# Changing a nanobody against a HicB-like antitoxin, one residue at a time

The target was the HicB-like antitoxin of toxin-antitoxin system domain-containing protein.

Target sequence: MSRYSMIIQWSDEDQLFLVTIPEFSDRVIMPCTHGKTREDAIRSGEEVIEMYLEAWQAEGESIPEPSTLQIA

Starting nanobody (VHH), numbered sequentially rather than by an antibody scheme: QVQLVESGGGMVQPGGSLRLSCAASGFTFSFAWMSWVRRAPGKGPEWVSDISIRGSSIYYADSVKGRFTISRDNAKNTLYLQMNSLKPEDTALYYCVKTSYTITRTLYSWGQGTQVTVSS

This is the structural model for those sequences.
């Protein structure tokens, strides 16, 4: 289940869509992945979310809360 | 420091097969989008194939579709390119490439390359 946000921005220099996951920005340098199309960028973003969640869980670290319209 | 070491190149007759490997170290391989890029004599670089960190997105250049297969083994930090039905036009230096990111753009880290020569 992925409720994390993605910001997908076109980069003219790279001719790619770059992906930022705002909830992870305090721990991970952003942008963190890309795609040649918007769809590929979404797929790559989901893979990155899965990888970081697995890594943090394996290390016993806290998991960033997904951002909704309010911080709980 | 990123290290990418390609191997598996060589001389082969048209119609033959080769399997390229790229041993990666100095970064978390399972978090990196990886590519094979080739450079033929007198030509600029051609992006042959790309694979996302878990393989849900894979790209092939039209010139190699159906003949080449990219794969990765994240447990062994290794990227592969299976090349079948090789043609003389596949002759090139083949590079393993890692994508990194800055705030505004991508950067690429390149291996030294492995030579593939297809001749009759």
């Amino acid at each position: 289940m992925s409720r994390y946000s993605m910001i997908i921005q076109w980069s003219d220099e790279d001719q790619l869509f770059l992906v930022t996951i705002p909830e992870f920005s305090d721990r991970v340098i952003m942008p963190c992945t890309h795609g040649k199309t918007r769809e590929d960028a979404i797929r790559s973003g989901e893979e990155v979310i899965e990888m970081y969640l697995e890594a943090w869980q394996a290390e016993g670290e806290s998991i960033p809360e997904p951002s909704t319209l309010q911080i709980a | 420091q990123v290290q990418l070491v390609e191997s598996g190149g060589g001389m082969v007759q048209p119609g033959g097969s080769l399997r390229l490997s790229c041993a990666a170290s100095g970064f978390t391989f399972s978090f990196a989008w990886m590519s094979w890029v080739r450079r033929a004599p007198g030509k600029g670089p051609e992006w042959v194939s790309d694979i996302s960190i878990r393989g849900s997105s894979i790209y092939y250049a039209d010139s190699v579709k159906g003949r080449f297969t990219i794969s990765r083994d994240n447990a062994k930090n290794t990227l592969y390119l299976q090349m079948n039905s090789l043609k003389p036009e596949d002759t090139a230096l083949y590079y393993c490439v890692k994508t990194s990111y800055t705030i505004t753009r991508t950067l690429y880290s390149w291996g030294q390359g492995t030579q593939v020569t297809v001749s009759s």

Every structure here, and every gain, loss or tie in binding, was computed rather than measured.

## Step 1: p.Ile53Pro

For the p.Ile53Pro variant, predicted binding stayed about the same. In the binder's CDR2, Ile53 had rested against the target's helical residues Glu47, Val48 and Met51, with a backbone hydrogen bond to Glu47. Proline, which has no backbone NH to donate, kept only the Met51 contact. Its rigidity may have offset those losses. The starting design remained the template, meaning the best design so far, on which the next change was made.

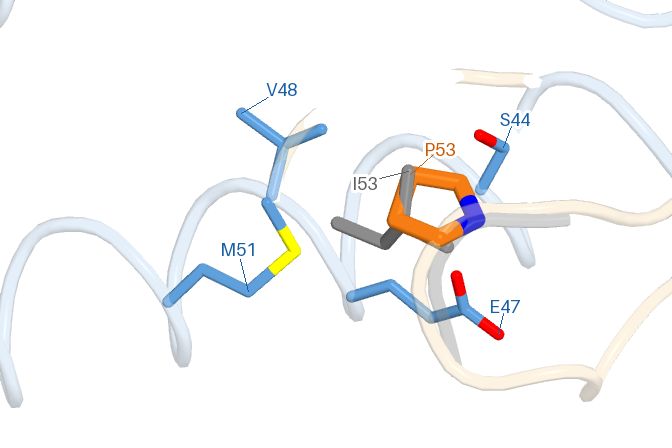
The binder's p.Ile53Pro change, with the old side chain gray, the new one orange, and target Ser44, Glu47, Val48 and Met51 blue. Here and below, any dashes link polar atoms that lie close in one sampled model; some don't hold up in repeat predictions, and the text doesn't count them.

## Step 2: p.Ser52Tyr

When the binder took on p.Ser52Tyr, the result was a predicted loss of binding. The small CDR2 serine had hydrogen-bonded to target Glu47. The tyrosine variant could not be placed reliably, so its contacts were unknown, though the ring may have been too bulky for this spot. Ser52 stayed.

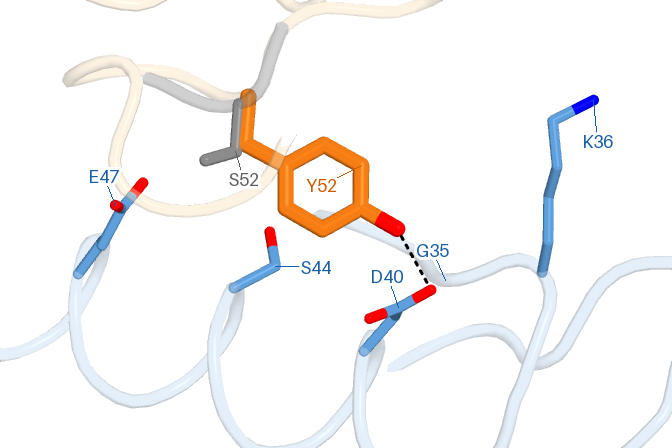
The p.Ser52Tyr change, shown with target Lys36, Asp40, Ser44 and Glu47.

## Step 3: p.Tyr101Arg

The computed effect of p.Tyr101Arg was a decrease in binding. Tyr101, in CDR3, had lain along target Pro31, Cys32, Thr33 and His34, hydrogen-bonding to the histidine. No dependable binding geometry emerged with arginine. Perhaps a long, positive side chain suited this largely uncharged stretch poorly. The template kept its tyrosine.

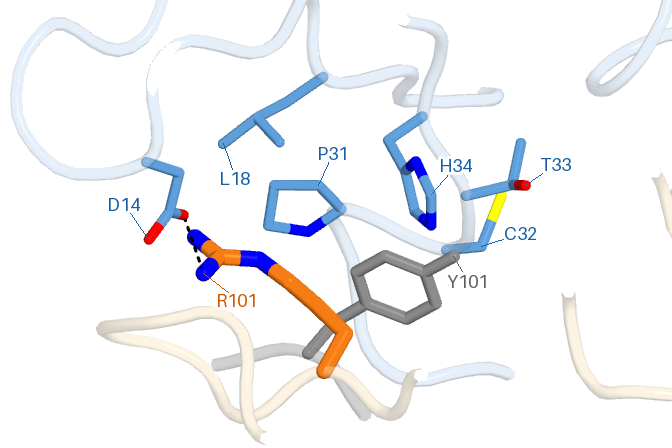
The p.Tyr101Arg change, with target Pro31, Cys32, Thr33 and His34.

## Step 4: p.Ser57Asn

Applied to this binder, p.Ser57Asn was predicted to benefit binding. Ser57 in CDR2 had only leaned on target Asp40. Asparagine kept that contact and hydrogen-bonded to the target's Asp40 backbone, Arg43 and Ser44. Nearby, binder Ser56 gained a backbone hydrogen bond to target Arg43, and binder Tyr59 a hydrogen bond to target Asp40.

An amide reaches farther than serine's hydroxyl and has separate donor and acceptor groups, which probably let it bridge neighbouring turns of the helix. This variant became the template.

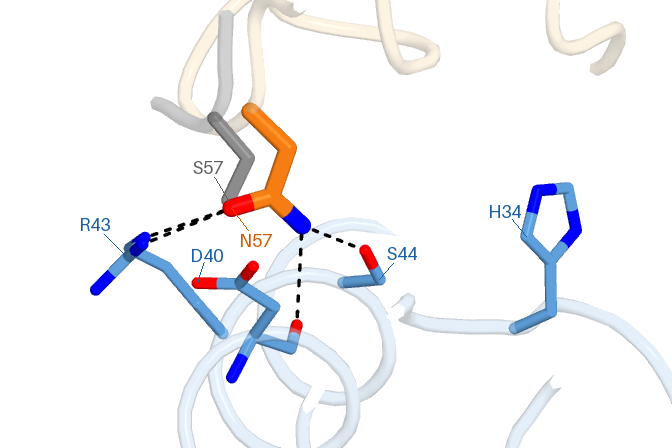
The p.Ser57Asn change, with target His34, Asp40, Arg43 and Ser44.

## Step 5: p.Tyr101Ser

For the p.Tyr101Ser variant, modelled binding was roughly unchanged. Serine only grazed target Pro31, Cys32 and Thr33 and lacked the tyrosine's contacts with His34. Binder Asp50 lost its salt bridge to target Lys36, and binder Thr106 its hydrogen bonds to target Asp14, while binder Ile103 settled against target Leu18. That new nonpolar contact may have compensated in part, and the ring appeared dispensable. The change was not kept.

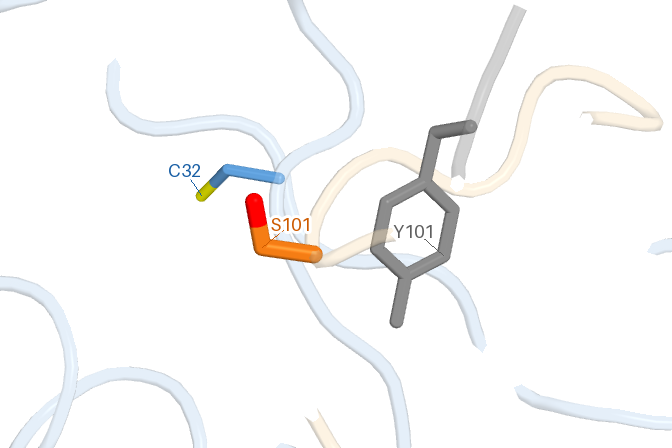
The p.Tyr101Ser change and target Cys32, with the old binder laid onto the new pose.

## Step 6: p.Arg105Asn

Giving the binder p.Arg105Asn made little difference to predicted binding. Arg105 in CDR3 had touched Glu13 in a target loop and formed a salt bridge with it. The shorter, neutral asparagine found no lasting partner. As in step 5, the links from binder Asp50 to target Lys36 and from binder Thr106 to target Asp14 disappeared, suggesting that these polar contacts added little overall. The template stood.

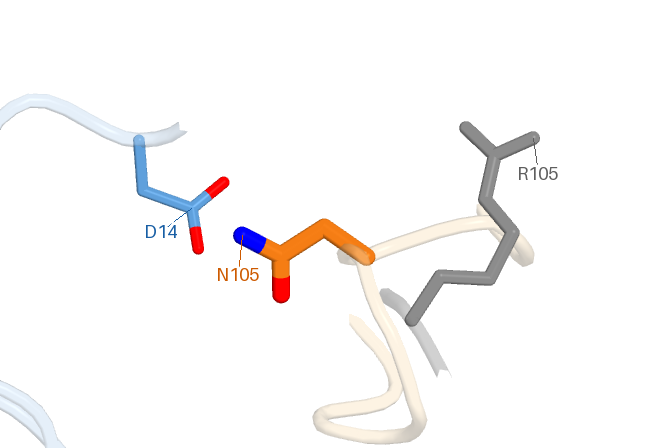
The p.Arg105Asn change and target Asp14, with the old binder superimposed on the new pose.

## Step 7: p.Asn57His

The estimate for p.Asn57His was a large decrease in binding. Asn57 had hydrogen-bonded to target Asp40, Arg43 and Ser44, whereas the histidine variant's position on the target was uncertain. Histidine can also donate and accept hydrogen bonds, but its larger, rigid ring probably could not reproduce the amide's geometry. Asn57 was retained.

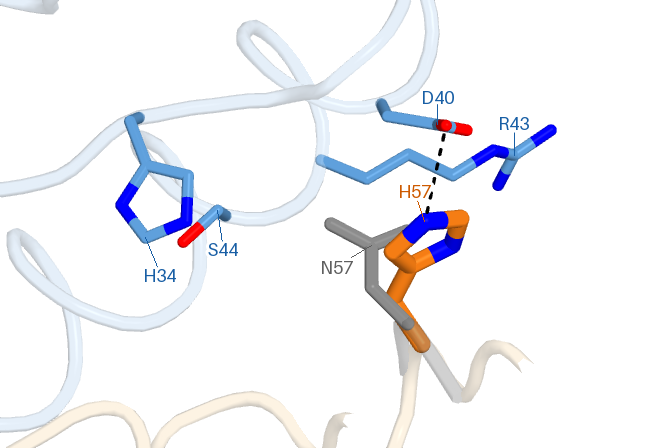
The p.Asn57His change, with target His34, Asp40, Arg43 and Ser44.

## Step 8: p.Tyr101Phe

On this template, p.Tyr101Phe was predicted to be about neutral for binding. Phenylalanine still met target Thr33 and His34 and reached Leu18, but gave up Pro31, Cys32 and the hydrogen bond to His34. Elsewhere, binder Phe31 and Arg105 stopped packing against target Tyr52 and Glu13 respectively, and binder Asp50 lost its salt bridge. Together with the serine result, this suggested that tyrosine's hydrogen bond was not essential. The template was unchanged.

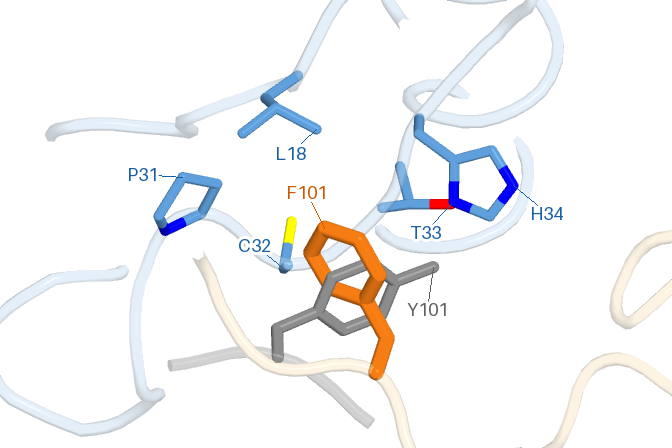
The p.Tyr101Phe change, with target Leu18, Pro31, Cys32, Thr33 and His34.

## Step 9: p.Ile53Pro

For p.Ile53Pro, now made on the template carrying Asn57, predicted binding improved greatly. Proline sat against target Glu47 and Met51, giving up isoleucine's contact with Val48 and its backbone hydrogen bond to Glu47. Binder Ser56 also stopped packing against Glu47.

These contacts did not explain the gain. One possibility is that proline held CDR2 in a shape that suited Asn57. That residue was the only sequence difference from step 1, so a neutral change can be worth retesting once a neighbour has changed. Pro53 joined the template.

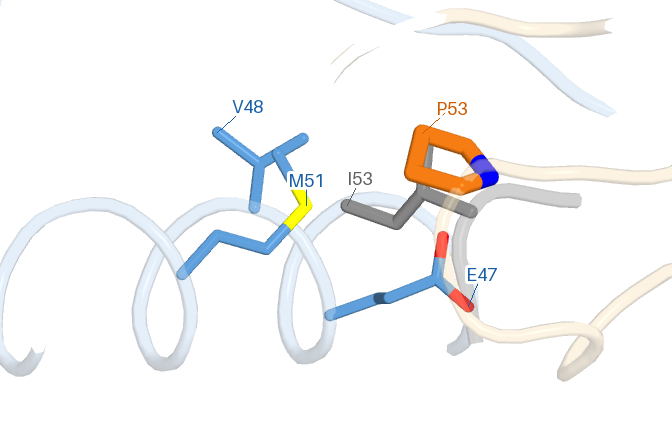
The p.Ile53Pro change, with target Glu47, Val48 and Met51.

## Step 10: p.Arg54Lys

When the binder took on p.Arg54Lys, computed binding weakened. Arg54 in CDR2 had formed salt bridges with target Glu50 and Glu54. Lysine kept the backbone hydrogen bond to Glu47 and lay along Glu47, Glu50 and Met51, but its salt bridging was limited to Glu54. Arginine's broad guanidinium group probably spanned the glutamates better than lysine's compact amine. Arg54 stayed.

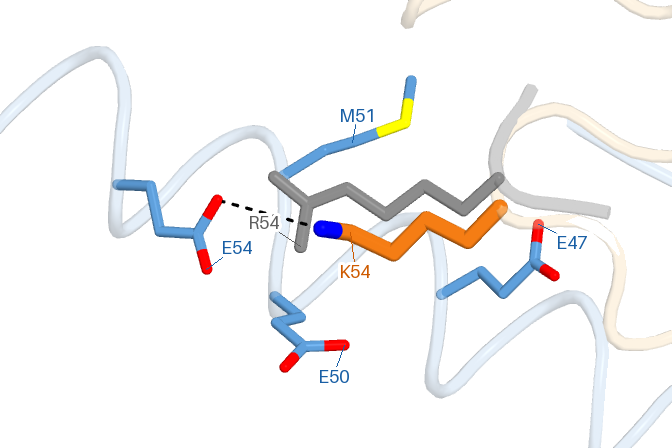
The p.Arg54Lys change, with target Glu47, Glu50, Met51 and Glu54.

## Step 11: p.Phe31Thr

The predicted effect of p.Phe31Thr was a steep drop in binding. Phe31 in CDR1 had covered Met51 and Tyr52 on the target helix, while threonine reached only Met51. A small, partly polar side chain probably buried too little of this hydrophobic patch. The change was discarded.

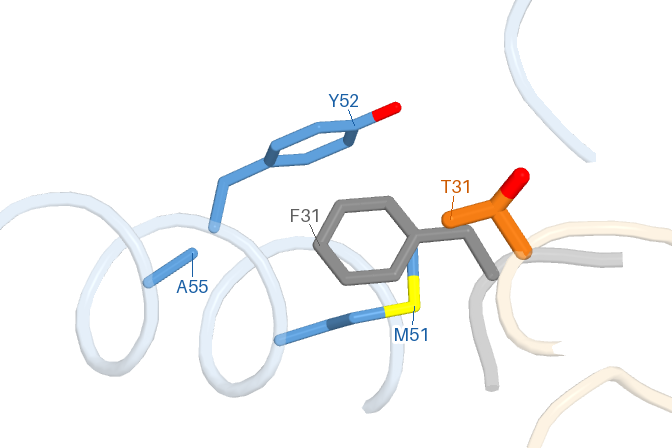
The p.Phe31Thr change, with target Met51, Tyr52 and Ala55.

## Step 12: p.Pro53Asn

Applied to the template, p.Pro53Asn was predicted to be highly detrimental to binding. Asparagine restored the backbone hydrogen bond to target Glu47 and still touched Met51, but no longer packed against Glu47. Isoleucine had made that hydrogen bond too, so proline's shape and rigidity seemed to matter more than the bond did. Pro53 was kept.

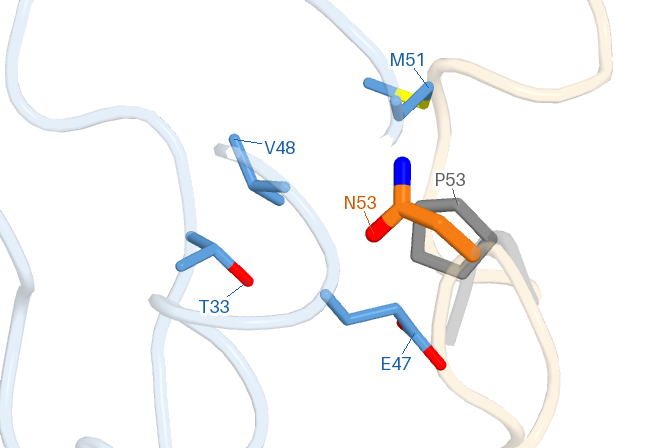
The p.Pro53Asn change, with target Thr33, Glu47, Val48 and Met51.

## Step 13: p.Thr106Leu

For the p.Thr106Leu variant, modelled binding became much stronger. Although Thr106 in CDR3 had contacted target Asp14 earlier in the series, it had no consistent partner in this template. Leucine made a backbone hydrogen bond to Asp14 and nestled against both Asp14 and target Leu18. The longer, nonpolar side chain probably anchored the loop by reaching hydrophobic surface on the target's strand. Leu106 was carried forward.

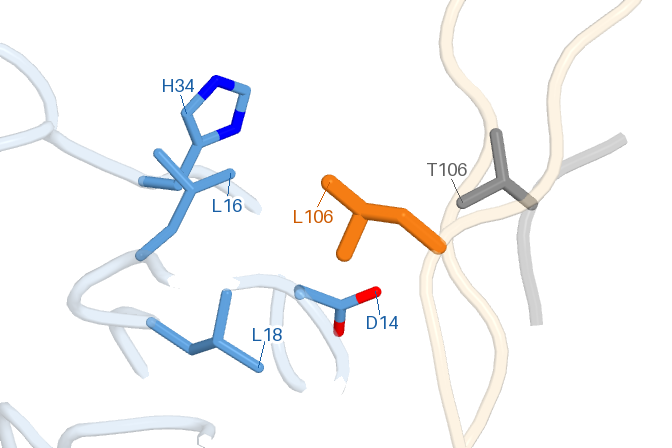
The p.Thr106Leu change, with target Asp14, Leu16, Leu18 and His34.

## Step 14: p.Phe31Trp

Giving the binder p.Phe31Trp led to a predicted loss of binding. Tryptophan contacted target Met51 and Tyr52, as phenylalanine had. Binder Asp50 gained a salt bridge to target Lys36, and binder Asn57 and Leu106 gained packing against target Arg43 and His34 respectively, but binder Pro53 lost touch with target Glu47. The larger ring may have nudged the interface out of its preferred fit. Phe31 stayed.

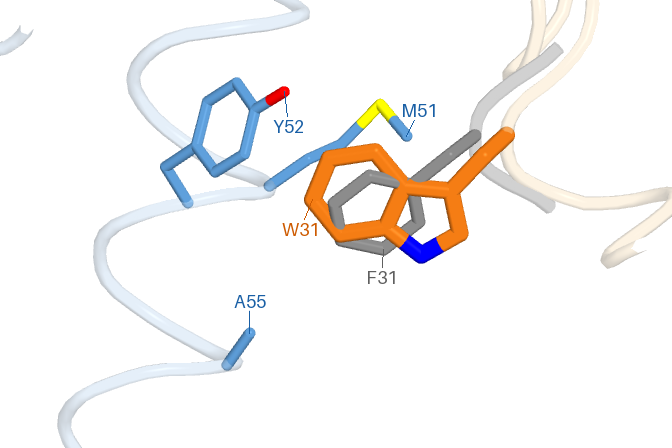
The p.Phe31Trp change, with target Met51, Tyr52 and Ala55.

## Step 15: p.Phe31Met

The computed result for p.Phe31Met was a decrease in binding. Methionine also reached target Met51 and Tyr52, so the contacts alone did not account for the difference. A flexible chain may have covered the patch less well than a flat, rigid ring. The template kept phenylalanine.

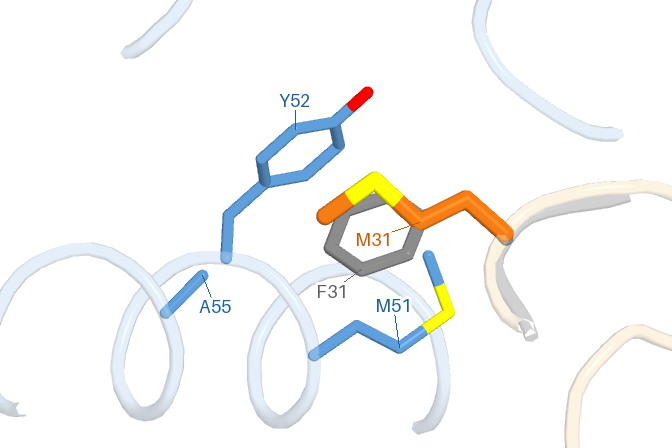
The p.Phe31Met change, with target Met51, Tyr52 and Ala55.

## Step 16: p.Arg54His

In this binder, p.Arg54His was predicted to harm binding severely. Histidine preserved the backbone hydrogen bond to target Glu47 and the packing against Glu47 and Met51, but lost the salt bridges to target Glu50 and Glu54. Shorter and mostly uncharged at neutral pH, it was probably a poor partner for that acidic surface. A salt bridge gained between binder Asp50 and target Lys36 did not rescue the variant, which was dropped.

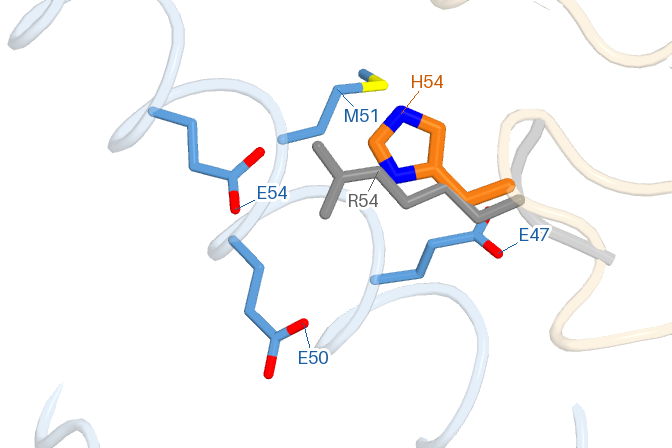
The p.Arg54His change, with target Glu47, Glu50, Met51 and Glu54.

## Step 17: p.Ser56Gln

For the p.Ser56Gln variant, predicted binding deteriorated. At this CDR2 position, both residues touched target Arg43 and Glu47 and made a backbone hydrogen bond to Glu47, but only serine also bonded to it through its side chain. Binder Asn57 lost its packing against target Asp40 as well. Glutamine was probably too long to put a donor where the hydroxyl had been. Ser56 remained.

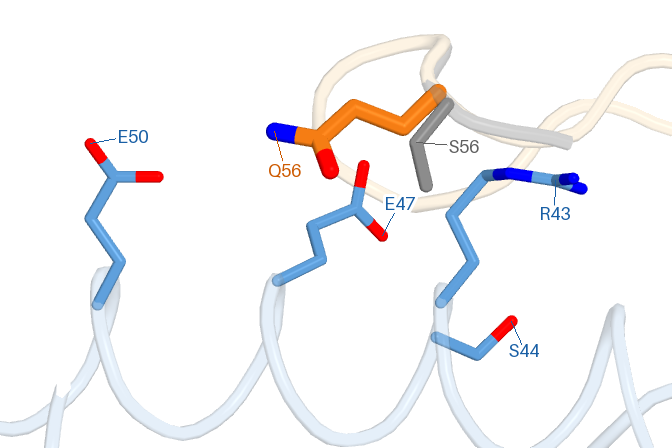
The p.Ser56Gln change, with target Arg43, Ser44, Glu47 and Glu50.

## Step 18: p.Arg54Ile

When the binder took on p.Arg54Ile, the model indicated weaker binding. Isoleucine retained arginine's contacts with target Glu47 and Met51, including the backbone hydrogen bond, but could not form salt bridges with Glu50 or Glu54. That loss was the likely cost, although the contacts did not explain why histidine had suffered more. Arg54 was retained.

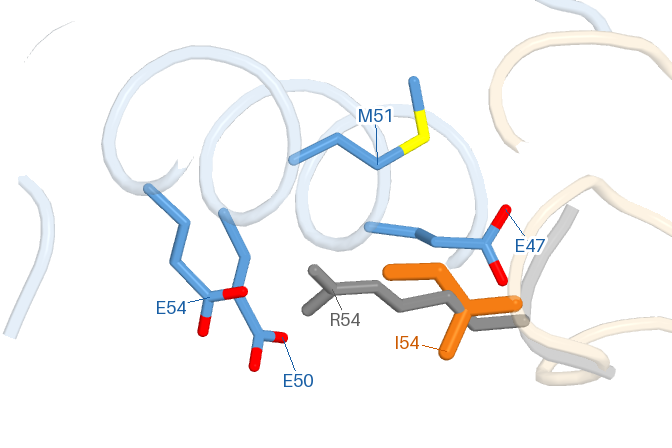
The p.Arg54Ile change, with target Glu47, Glu50, Met51 and Glu54.

## Step 19: p.Trp33Asp

The prediction for p.Trp33Asp was a large decrease in binding. Trp33 in CDR1 had hydrogen-bonded to target Thr33 and rested on His34, and aspartate kept only the His34 contact. Binder Tyr59 also lost its hydrogen bonds to the target's Lys36 backbone and Asp40, along with its packing against Asp40.

New contacts from binder Asp50, Arg54 and Asn57 to target Lys36, Glu50 and Arg43 respectively did not compensate. Replacing a large ring with a small, charged group probably left a gap and unsettled its neighbours. The change was not kept.

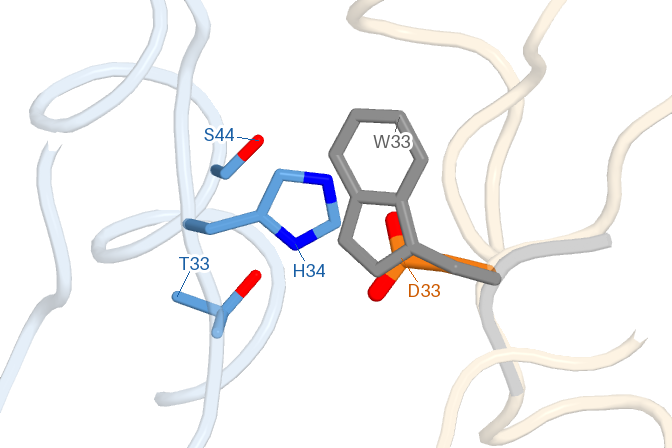
The p.Trp33Asp change, with target Thr33, His34 and Ser44.

## The best design and what the target wants

The top-ranked design combined p.Ile53Pro, p.Ser57Asn and p.Thr106Leu. It was predicted to bind far better than the start, and its interface was modelled with confidence.

Final sequence: QVQLVESGGGMVQPGGSLRLSCAASGFTFSFAWMSWVRRAPGKGPEWVSDISPRGSNIYYADSVKGRFTISRDNAKNTLYLQMNSLKPEDTALYYCVKTSYTITRLLYSWGQGTQVTVSS

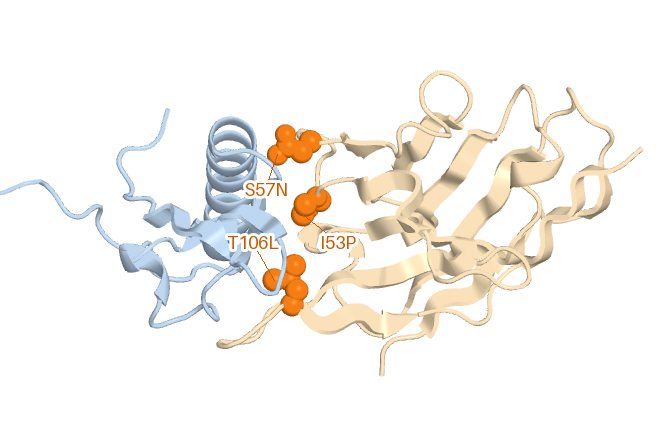
The whole final complex, with the target pale blue, the binder pale orange, and side chains that differ from the start as orange spheres.

The predictions favored a CDR2 closely fitted to the target's acidic helix. Binder Ser52 and Ser56 hydrogen-bonded to target Glu47, as did the backbone of binder Arg54, Gly55 and Ser56. Arginine was preferred at position 54, where it paired with target Glu50 and Glu54. Asparagine was preferred at 57, facing target Asp40, Arg43 and Ser44, and proline at 53 once that asparagine was present.

Around this loop, they favored nonpolar side chains of suitable size: binder Phe31 on target Met51 and Tyr52, binder Trp33 on target His34, and binder Leu106 on target Leu18. The binder was more tolerant at 101, which accepted serine or phenylalanine, and at 105, which accepted asparagine.

They argued against bulkier residues at binder positions 52, 56 and 57, asparagine at 53, arginine at 101 and aspartate at 33. Even conservative replacements for Phe31 or Arg54 lowered predicted binding.